An arginine on a helix of the target, hydrogen-bonded to the antibody's light-chain backbone, is the landmark of this site. The target is a Bacillales protein containing a domain of the LigA subunit of the extradiol ring-cleavage dioxygenase LigAB, and the binder is an Fv.

Target: MNGYRINKFLFHLSQREEHQLLFLQGDANLFDDYDLEPEEREAILQCSVTRLHQEGVHPLLLMHLSLIHRMDIRELYRQGI

Starting Fv: VH: EVQLVESGGGLIQPGGSLRLSCVVSGFYIIIVDMSWIRQAPGKGLEWVSVIESGGTTKYADSVKGRFTISRDSSQNTLYLQMNSLRAEDTAVYYCARLTGGKPAWGQGTLVTVSS VL: DIQMTQSPSPLSASVGDRVTITCQASQDISNYLNWYQQKPGKAPKLLIHDATSLQAGVPSRFSGSGSGTDFTFTISSLQPEDIATYYCQQSYDSRATFGGGTKVEIK

A model of the two together, with the target as the first chain:
Amino acid sequence: MNGYRINKFLFHLSQREEHQLLFLQGDANLFDDYDLEPEEREAILQCSVTRLHQEGVHPLLLMHLSLIHRMDIRELYRQGI
Amino acid sequence: EVQLVESGGGLIQPGGSLRLSCVVSGFYIIIVDMSWIRQAPGKGLEWVSVIESGGTTKYADSVKGRFTISRDSSQNTLYLQMNSLRAEDTAVYYCARLTGGKPAWGQGTLVTVSS
Amino acid sequence: DIQMTQSPSPLSASVGDRVTITCQASQDISNYLNWYQQKPGKAPKLLIHDATSLQAGVPSRFSGSGSGTDFTFTISSLQPEDIATYYCQQSYDSRATFGGGTKVEIK
């Protein structure tokens, strides 16, 4: 796994509501744009925080991933994204 | 591009079993709710089952105890195991993503239960 | 389960007519309601999501309104290609239930 690419993906995910919407839709192109490998995508999609932390992912970004993973996608749509 | 492709339908006698598959491309099913919807010939759309992103499963009363929804995240594939089939289960079965404001549907697979 | 009552069914109208279809939910579902068009042998096609939001690529003659329990779908000027069955579907609950459908025919 490549911690740099994962941190970049998660940083943008934490900052960009349009990325959060695409993530919660499971959109494969979102992951393709960051050249993430299948094992990296699996870890992110399953919110495997222990594994991601071992690969050098910043703890703050893991906290944000956990929160985003629990969001209701319908709430993002109501906010006008 | 988003694509859902159902398979596994066919002709079966009452009391028989079938397993339906839905292969998904364009999105990852593990993070969304995935549903089976059916439509009997000349009838309306009927919700059958859902597996929620968190893994919780729910069933229509008419199929509870006979049908089992499941998924395989590594193959990005949704399943419906149908047991103890009855004539009233005859329908086109669709897999669908119905949450998130952008529903997506497969083309359907026909299940015919007839003696 | 949330019951969806759809009317009329069926409906006959002339080309150019304004067509109105209603859907009533058995409980408050906010704006979590979708409208679909289905032609024979095809999967349902999404026209309107979240009660009023027109799906990209759908002609502007289609519109939706309402919230809570009472929802309306309108075709402002019926075209021959609009011959189809229309369904409402609540997306409030993961147990997605559908209205009974409205078959729209040309007189």

Binder residues are marked HC (heavy chain) or LC (light chain) and numbered sequentially along each chain; unmarked residues belong to the target. Every structure and effect on binding here comes from computation, not experiment.

At the start, the first HC loop lies against G26, A28, F31 and L45, while the LC meets R74 and R78. Each design is built on the reference, the best design so far, and compared with it.

## Design 1: LC 32

The swap is Y to K at LC position 32, whose tyrosine rests against R74 and R78 and hydrogen-bonds to R78. By the model, binding becomes far less likely. No reliable pose emerges, but a positive charge beside these arginines is probably repelled.

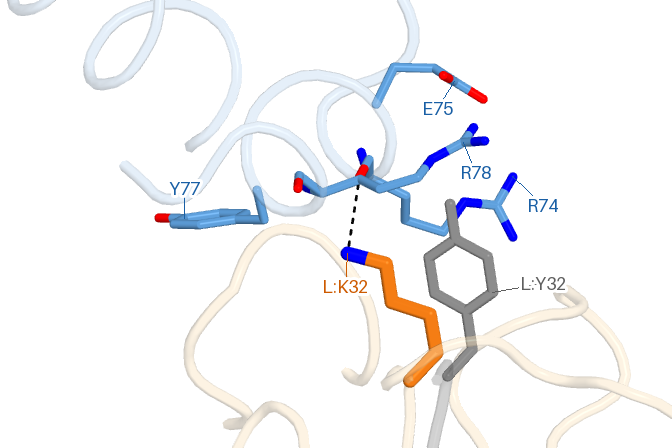
Y (gray) to K (orange) at LC position 32, with target R74, E75, Y77 and R78 in blue. The close-ups each come from a single predicted structure, whose polar contacts are dashed; a bond that most other predictions lack is treated as absent in the text.

## Design 2: HC 101

G to E at HC position 101 replaces a glycine that grazes Y77. The model finds this design far less likely to bind. Its placement is too uncertain for contacts to explain why.

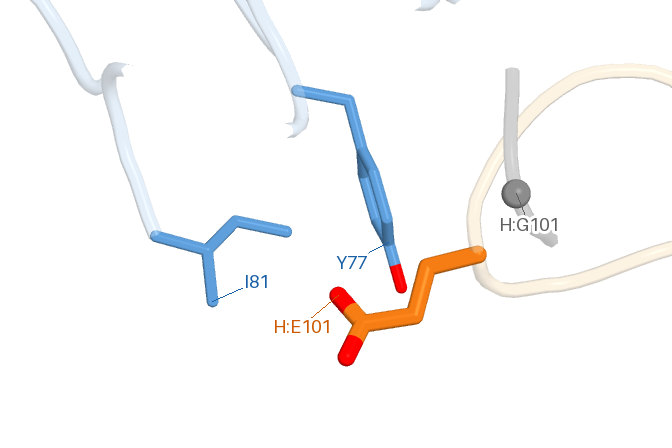
G to E at HC position 101, with Y77 and I81.

## Design 3: LC 91 and 92

S to F at LC position 91 accompanies Y to L at LC position 92; both original backbones hydrogen-bond to R74. The pair is predicted more likely to bind and becomes the reference. The backbone bonds persist, and the new ring lies against R74. Aromatic packing on arginine may help, though neither swap is tested alone.

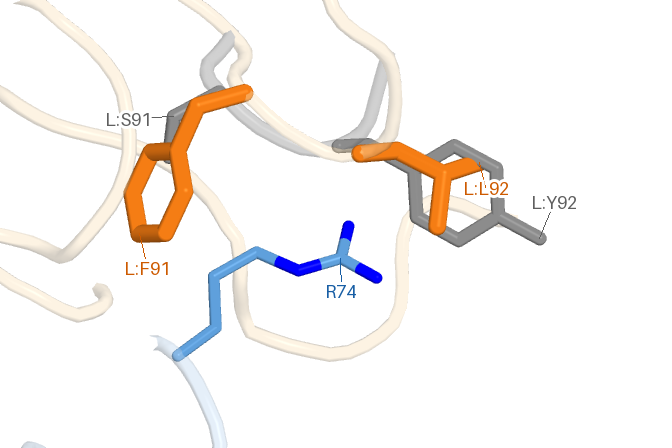
S to F at LC position 91 and Y to L at 92, with R74.

## Design 4: HC 101

The glycine skimming Y77 changes, G to L at HC position 101. Modelled binding is much less likely. Leucine does press against Y77, so, taken with glutamate, it suggests that the loop needs glycine's small size or backbone freedom.

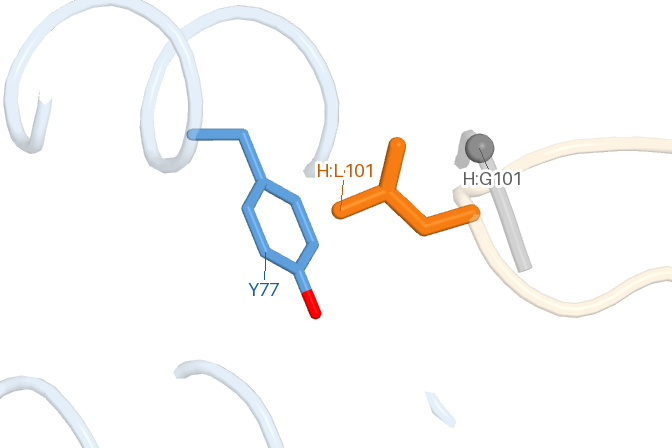
G to L at HC position 101, with Y77.

## Design 5: HC 100

G to R at HC position 100 replaces a glycine in faint contact with I73, R74 and Y77. The result is far less likely to bind, by the model. Arginine only brushes L24, M71 and I73, probably adding bulk and charge near R74 for little return.

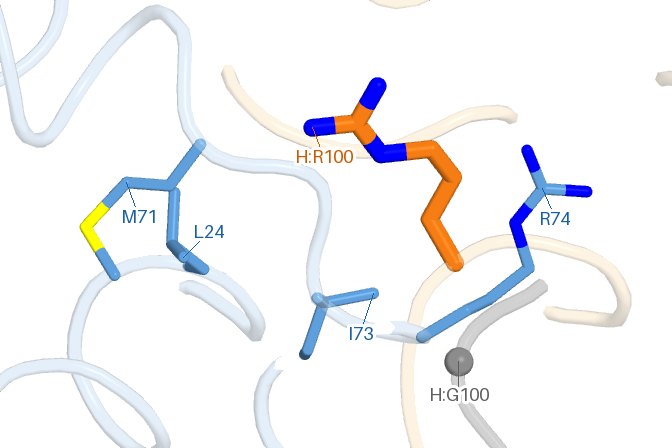
G to R at HC position 100, with L24, M71, I73 and R74.

## Design 6: HC 53

S to R at HC position 53 replaces a serine with no consistent target contact. The model rates binding more likely, making this the reference. Arginine hydrogen-bonds to H69, apparently spanning a gap that serine cannot.

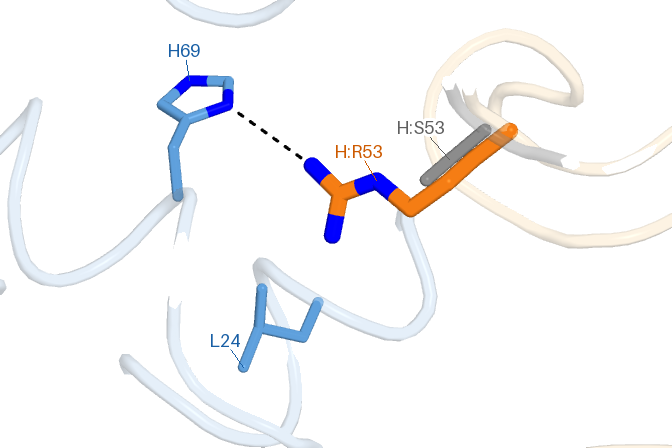
S to R at HC position 53, with L24 and H69.

## Design 7: HC 28

The swap is Y to M at HC position 28. Tyrosine pairs backbones with G26, lies against A28, F31 and L45, and hydrogen-bonds to R41. Binding is predicted to be far less likely. Methionine holds G26 and L45 but loses the rest, suggesting that this patch needs tyrosine's broad ring and perhaps its hydroxyl. The bonds from HC R53 to H69 and from the HC K102 backbone to Q25 also disappear.

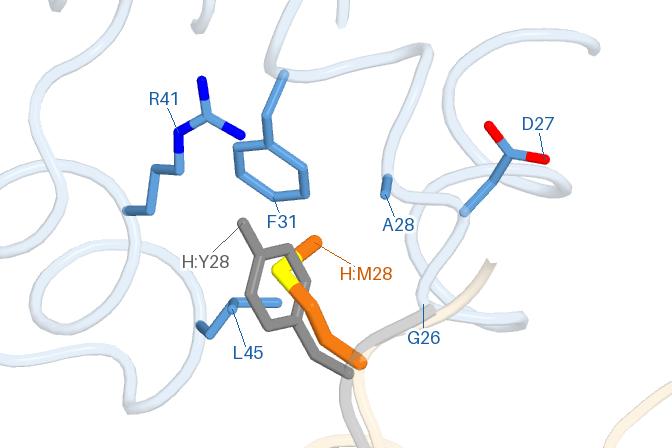
Y to M at HC position 28, with A28, F31, R41 and L45.

## Design 8: HC 26

G to I at HC position 26 alters a residue that pairs backbones with A28. This design is less likely to bind, by the model. The pairing survives, but hydrogen bonds from HC K102 to Q25 and LC N31 to R78 do not, perhaps because the branched side chain shifts the fit.

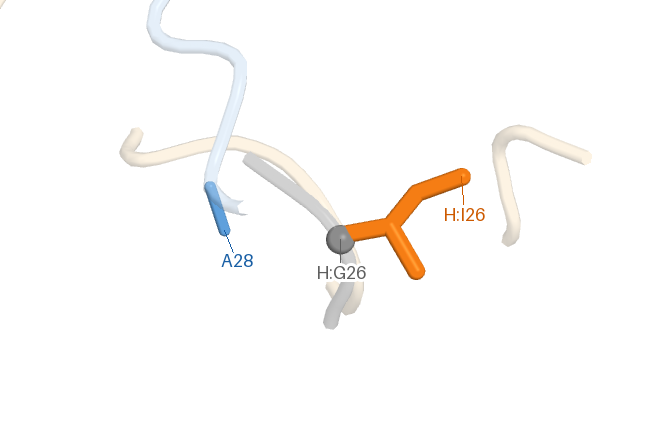
G to I at HC position 26, with A28.

## Design 9: HC 100

G to W at HC position 100 replaces a glycine that now just grazes I73. The predicted likelihood of binding falls sharply. Tryptophan covers I73, R74 and Y77, but HC R53 switches from H69 to the M71 backbone, and HC K102 and LC N31 lose their bonds. The ring plausibly wedges the partners out of position.

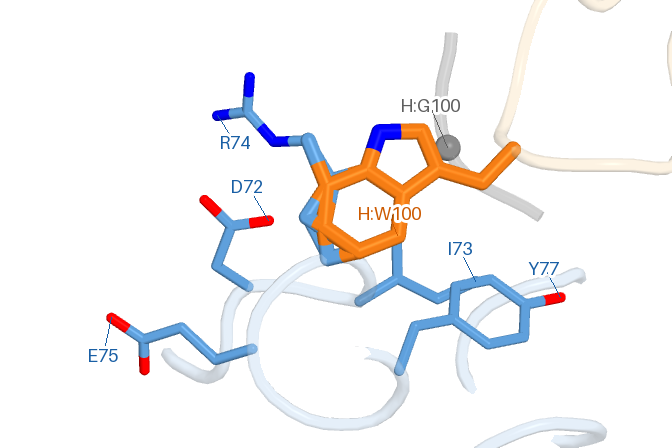
G to W at HC position 100, with I73, R74 and Y77.

## Design 10: HC 27

F to H at HC position 27 changes the ring resting on target G26. The model judges binding less likely. Histidine keeps that contact and HC Y28 joins it, so the contacts leave the decline unexplained.

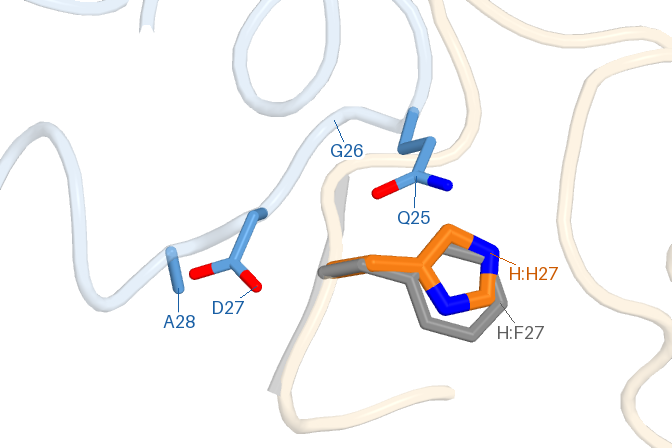
F to H at HC position 27, with target Q25 through A28.

## Design 11: HC 27

F to K at HC position 27 removes the same ring from target G26. Binding is far less likely in the model. Lysine and HC Y28 both touch G26, but HC R53 trades H69 for M71 and HC K102 loses its Q25 bond. Both replacements suggest that a hydrophobic ring supports this loop.

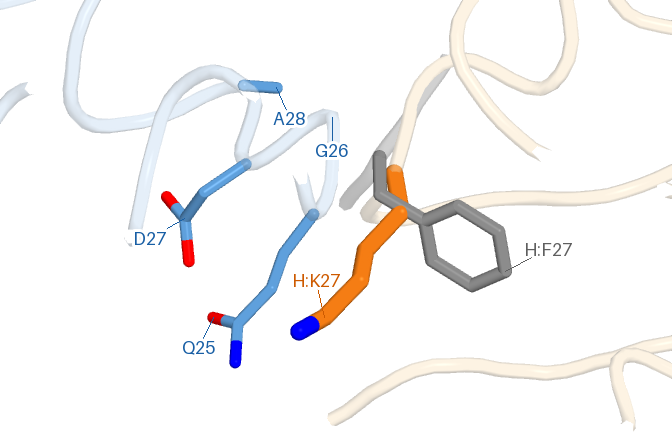
F to K at HC position 27, with target Q25 through A28.

## Design 12: HC 28 and 100

Y to F at HC position 28 joins G to Y at HC position 100. The original tyrosine hydrogen-bonds to R41, and the glycine brushes I73. Together they give a design far less likely to bind, by the model. Phenylalanine retains the packing without the R41 bond, and the new tyrosine meets I73. Bonds to H69 and Q25 give way to others with M71 and E42. Either swap could be responsible.

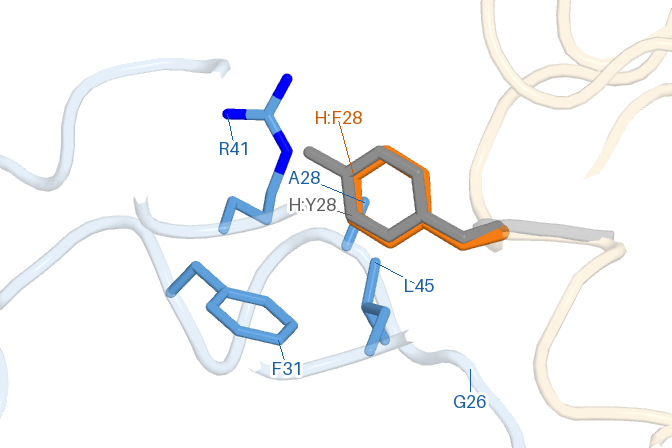
Y to F at HC position 28, with F31, R41 and L45.

## Design 13: LC 50

D to G at LC position 50 removes an aspartate lying against R78. By the model, this design is more likely to bind, and it becomes the reference. Glycine hardly reaches R78, and LC F91 loses its backbone bond to R74. However, HC T99 now meets R74, HC P103 meets Y77 and LC Y32 meets E75. The freed space probably lets the helix settle closer.

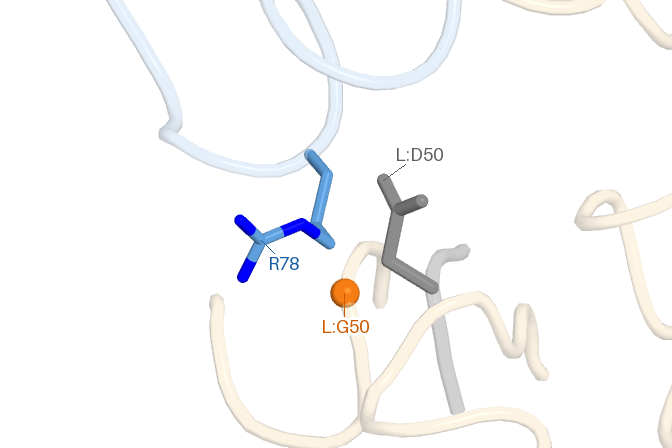
D to G at LC position 50, with R78.

## Design 14: HC 28 and 100

Y to H at HC position 28 comes with G to I at HC position 100. Tyrosine holds R41 and the neighbouring patch; glycine skims L24, Q25 and I73. The model makes binding much less likely. Histidine loses R41, isoleucine presses on Q25 and I73, and HC R53, HC T99 and HC K102 each lose a contact. Shorter reach and crowding may both contribute.

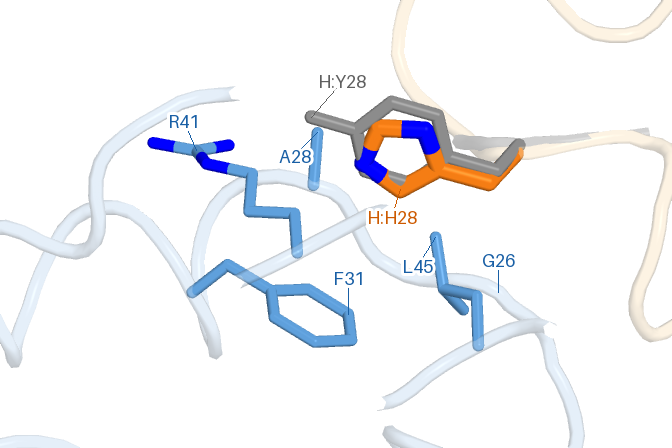
Y to H at HC position 28, with F31, R41 and L45.

## Design 15: HC 100

G to V at HC position 100 changes only the glycine beside L24, Q25 and I73. Binding is computed to be less likely. Valine rests on I73, while HC P103 and LC F91 come off Y77 and LC Y32 stops packing against E75. Even modest bulk seems to displace the helix.

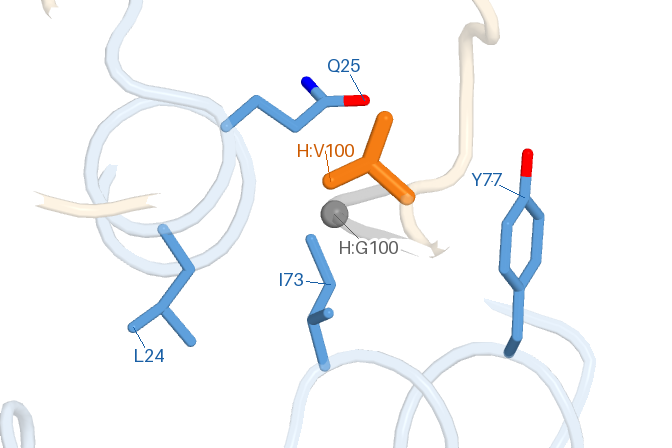
G to V at HC position 100, with L24, Q25, I73 and Y77.

## Design 16: HC 26 and 101

G to T at HC position 26 accompanies G to K at HC position 101. The former glycine bonds to A28; the latter grazes Q25, I73 and Y77. This combination is far less likely to bind, by the model. Threonine keeps the backbone bond, lysine meets Y77, and gains elsewhere include a salt bridge from HC D33 to R74. Yet HC R53 loses H69 and HC K102 loses Q25, suggesting that one or both swaps disturb the fit.

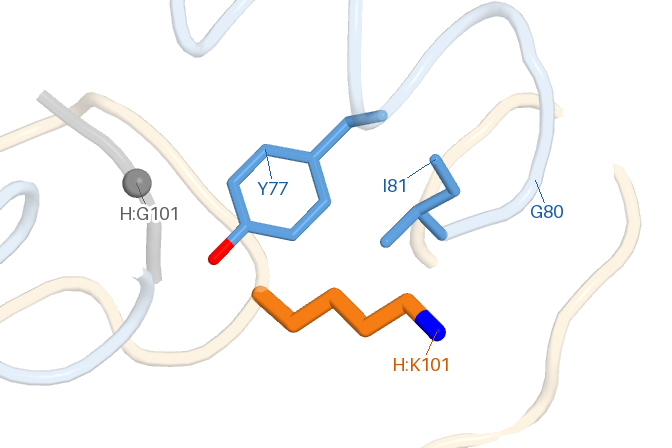
G to K at HC position 101, with Y77, G80 and I81, the old binder overlaid on the new pose.

## Design 17: HC 28 and 102

Y to F at HC position 28 is paired with K to V at HC position 102. Tyrosine bonds to R41; lysine lies on Y77 and bonds to Q25 through its backbone. The model considers binding less likely. Both backbone bonds remain, but the R41 hydrogen bond, the lysine's Y77 packing and the LC Y32 bond to R78 vanish. Any of these losses could matter.

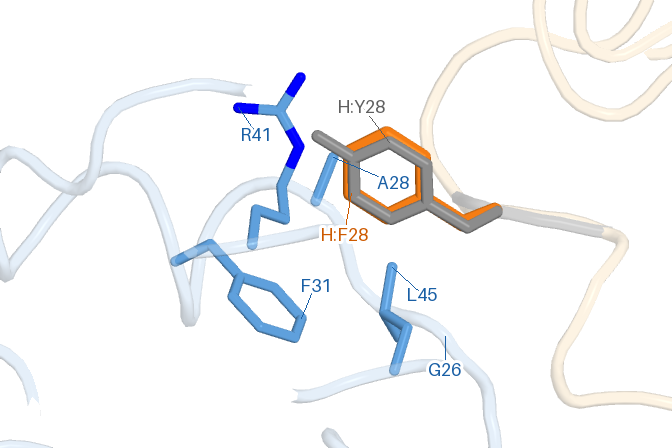
Y to F at HC position 28, with F31, R41 and L45.

## What the target wants

Design 13 is the best overall, far more likely to bind than the start, by the model. It carries HC R53, LC G50, LC F91 and LC L92.

Final Fv: VH: EVQLVESGGGLIQPGGSLRLSCVVSGFYIIIVDMSWIRQAPGKGLEWVSVIERGGTTKYADSVKGRFTISRDSSQNTLYLQMNSLRAEDTAVYYCARLTGGKPAWGQGTLVTVSS VL: DIQMTQSPSPLSASVGDRVTITCQASQDISNYLNWYQQKPGKAPKLLIHGATSLQAGVPSRFSGSGSGTDFTFTISSLQPEDIATYYCQQFLDSRATFGGGTKVEIK

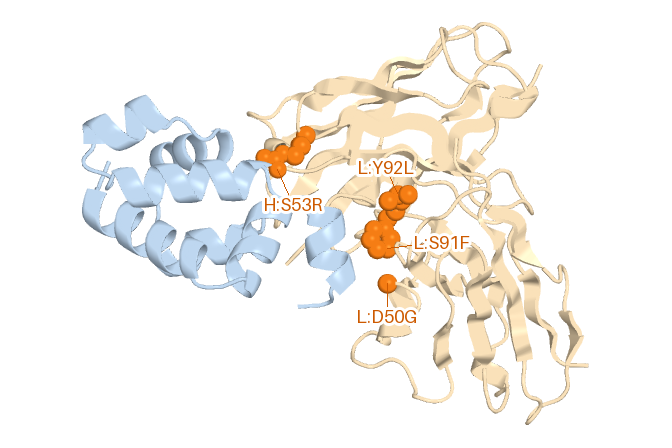
The final complex, with the target pale blue, the binder pale orange and side chains changed from the start as orange spheres.

The predictions favor tyrosine at HC 28, covering A28, F31 and L45 while bonding to R41, with phenylalanine beside it at HC 27. They favor arginine's reach from HC 53 to H69. Along R74, Y77 and R78, they favor aromatic LC Y32, the LC F91 and LC L92 pair, and the room left by LC G50.

They also favor keeping glycine at HC 26, 100 and 101. Avoid bulk there, polar replacements at HC 27 and lysine at LC 32. A new local contact is a poor guide on this target, since it often comes with the loss of modelled bonds to H69 and Q25.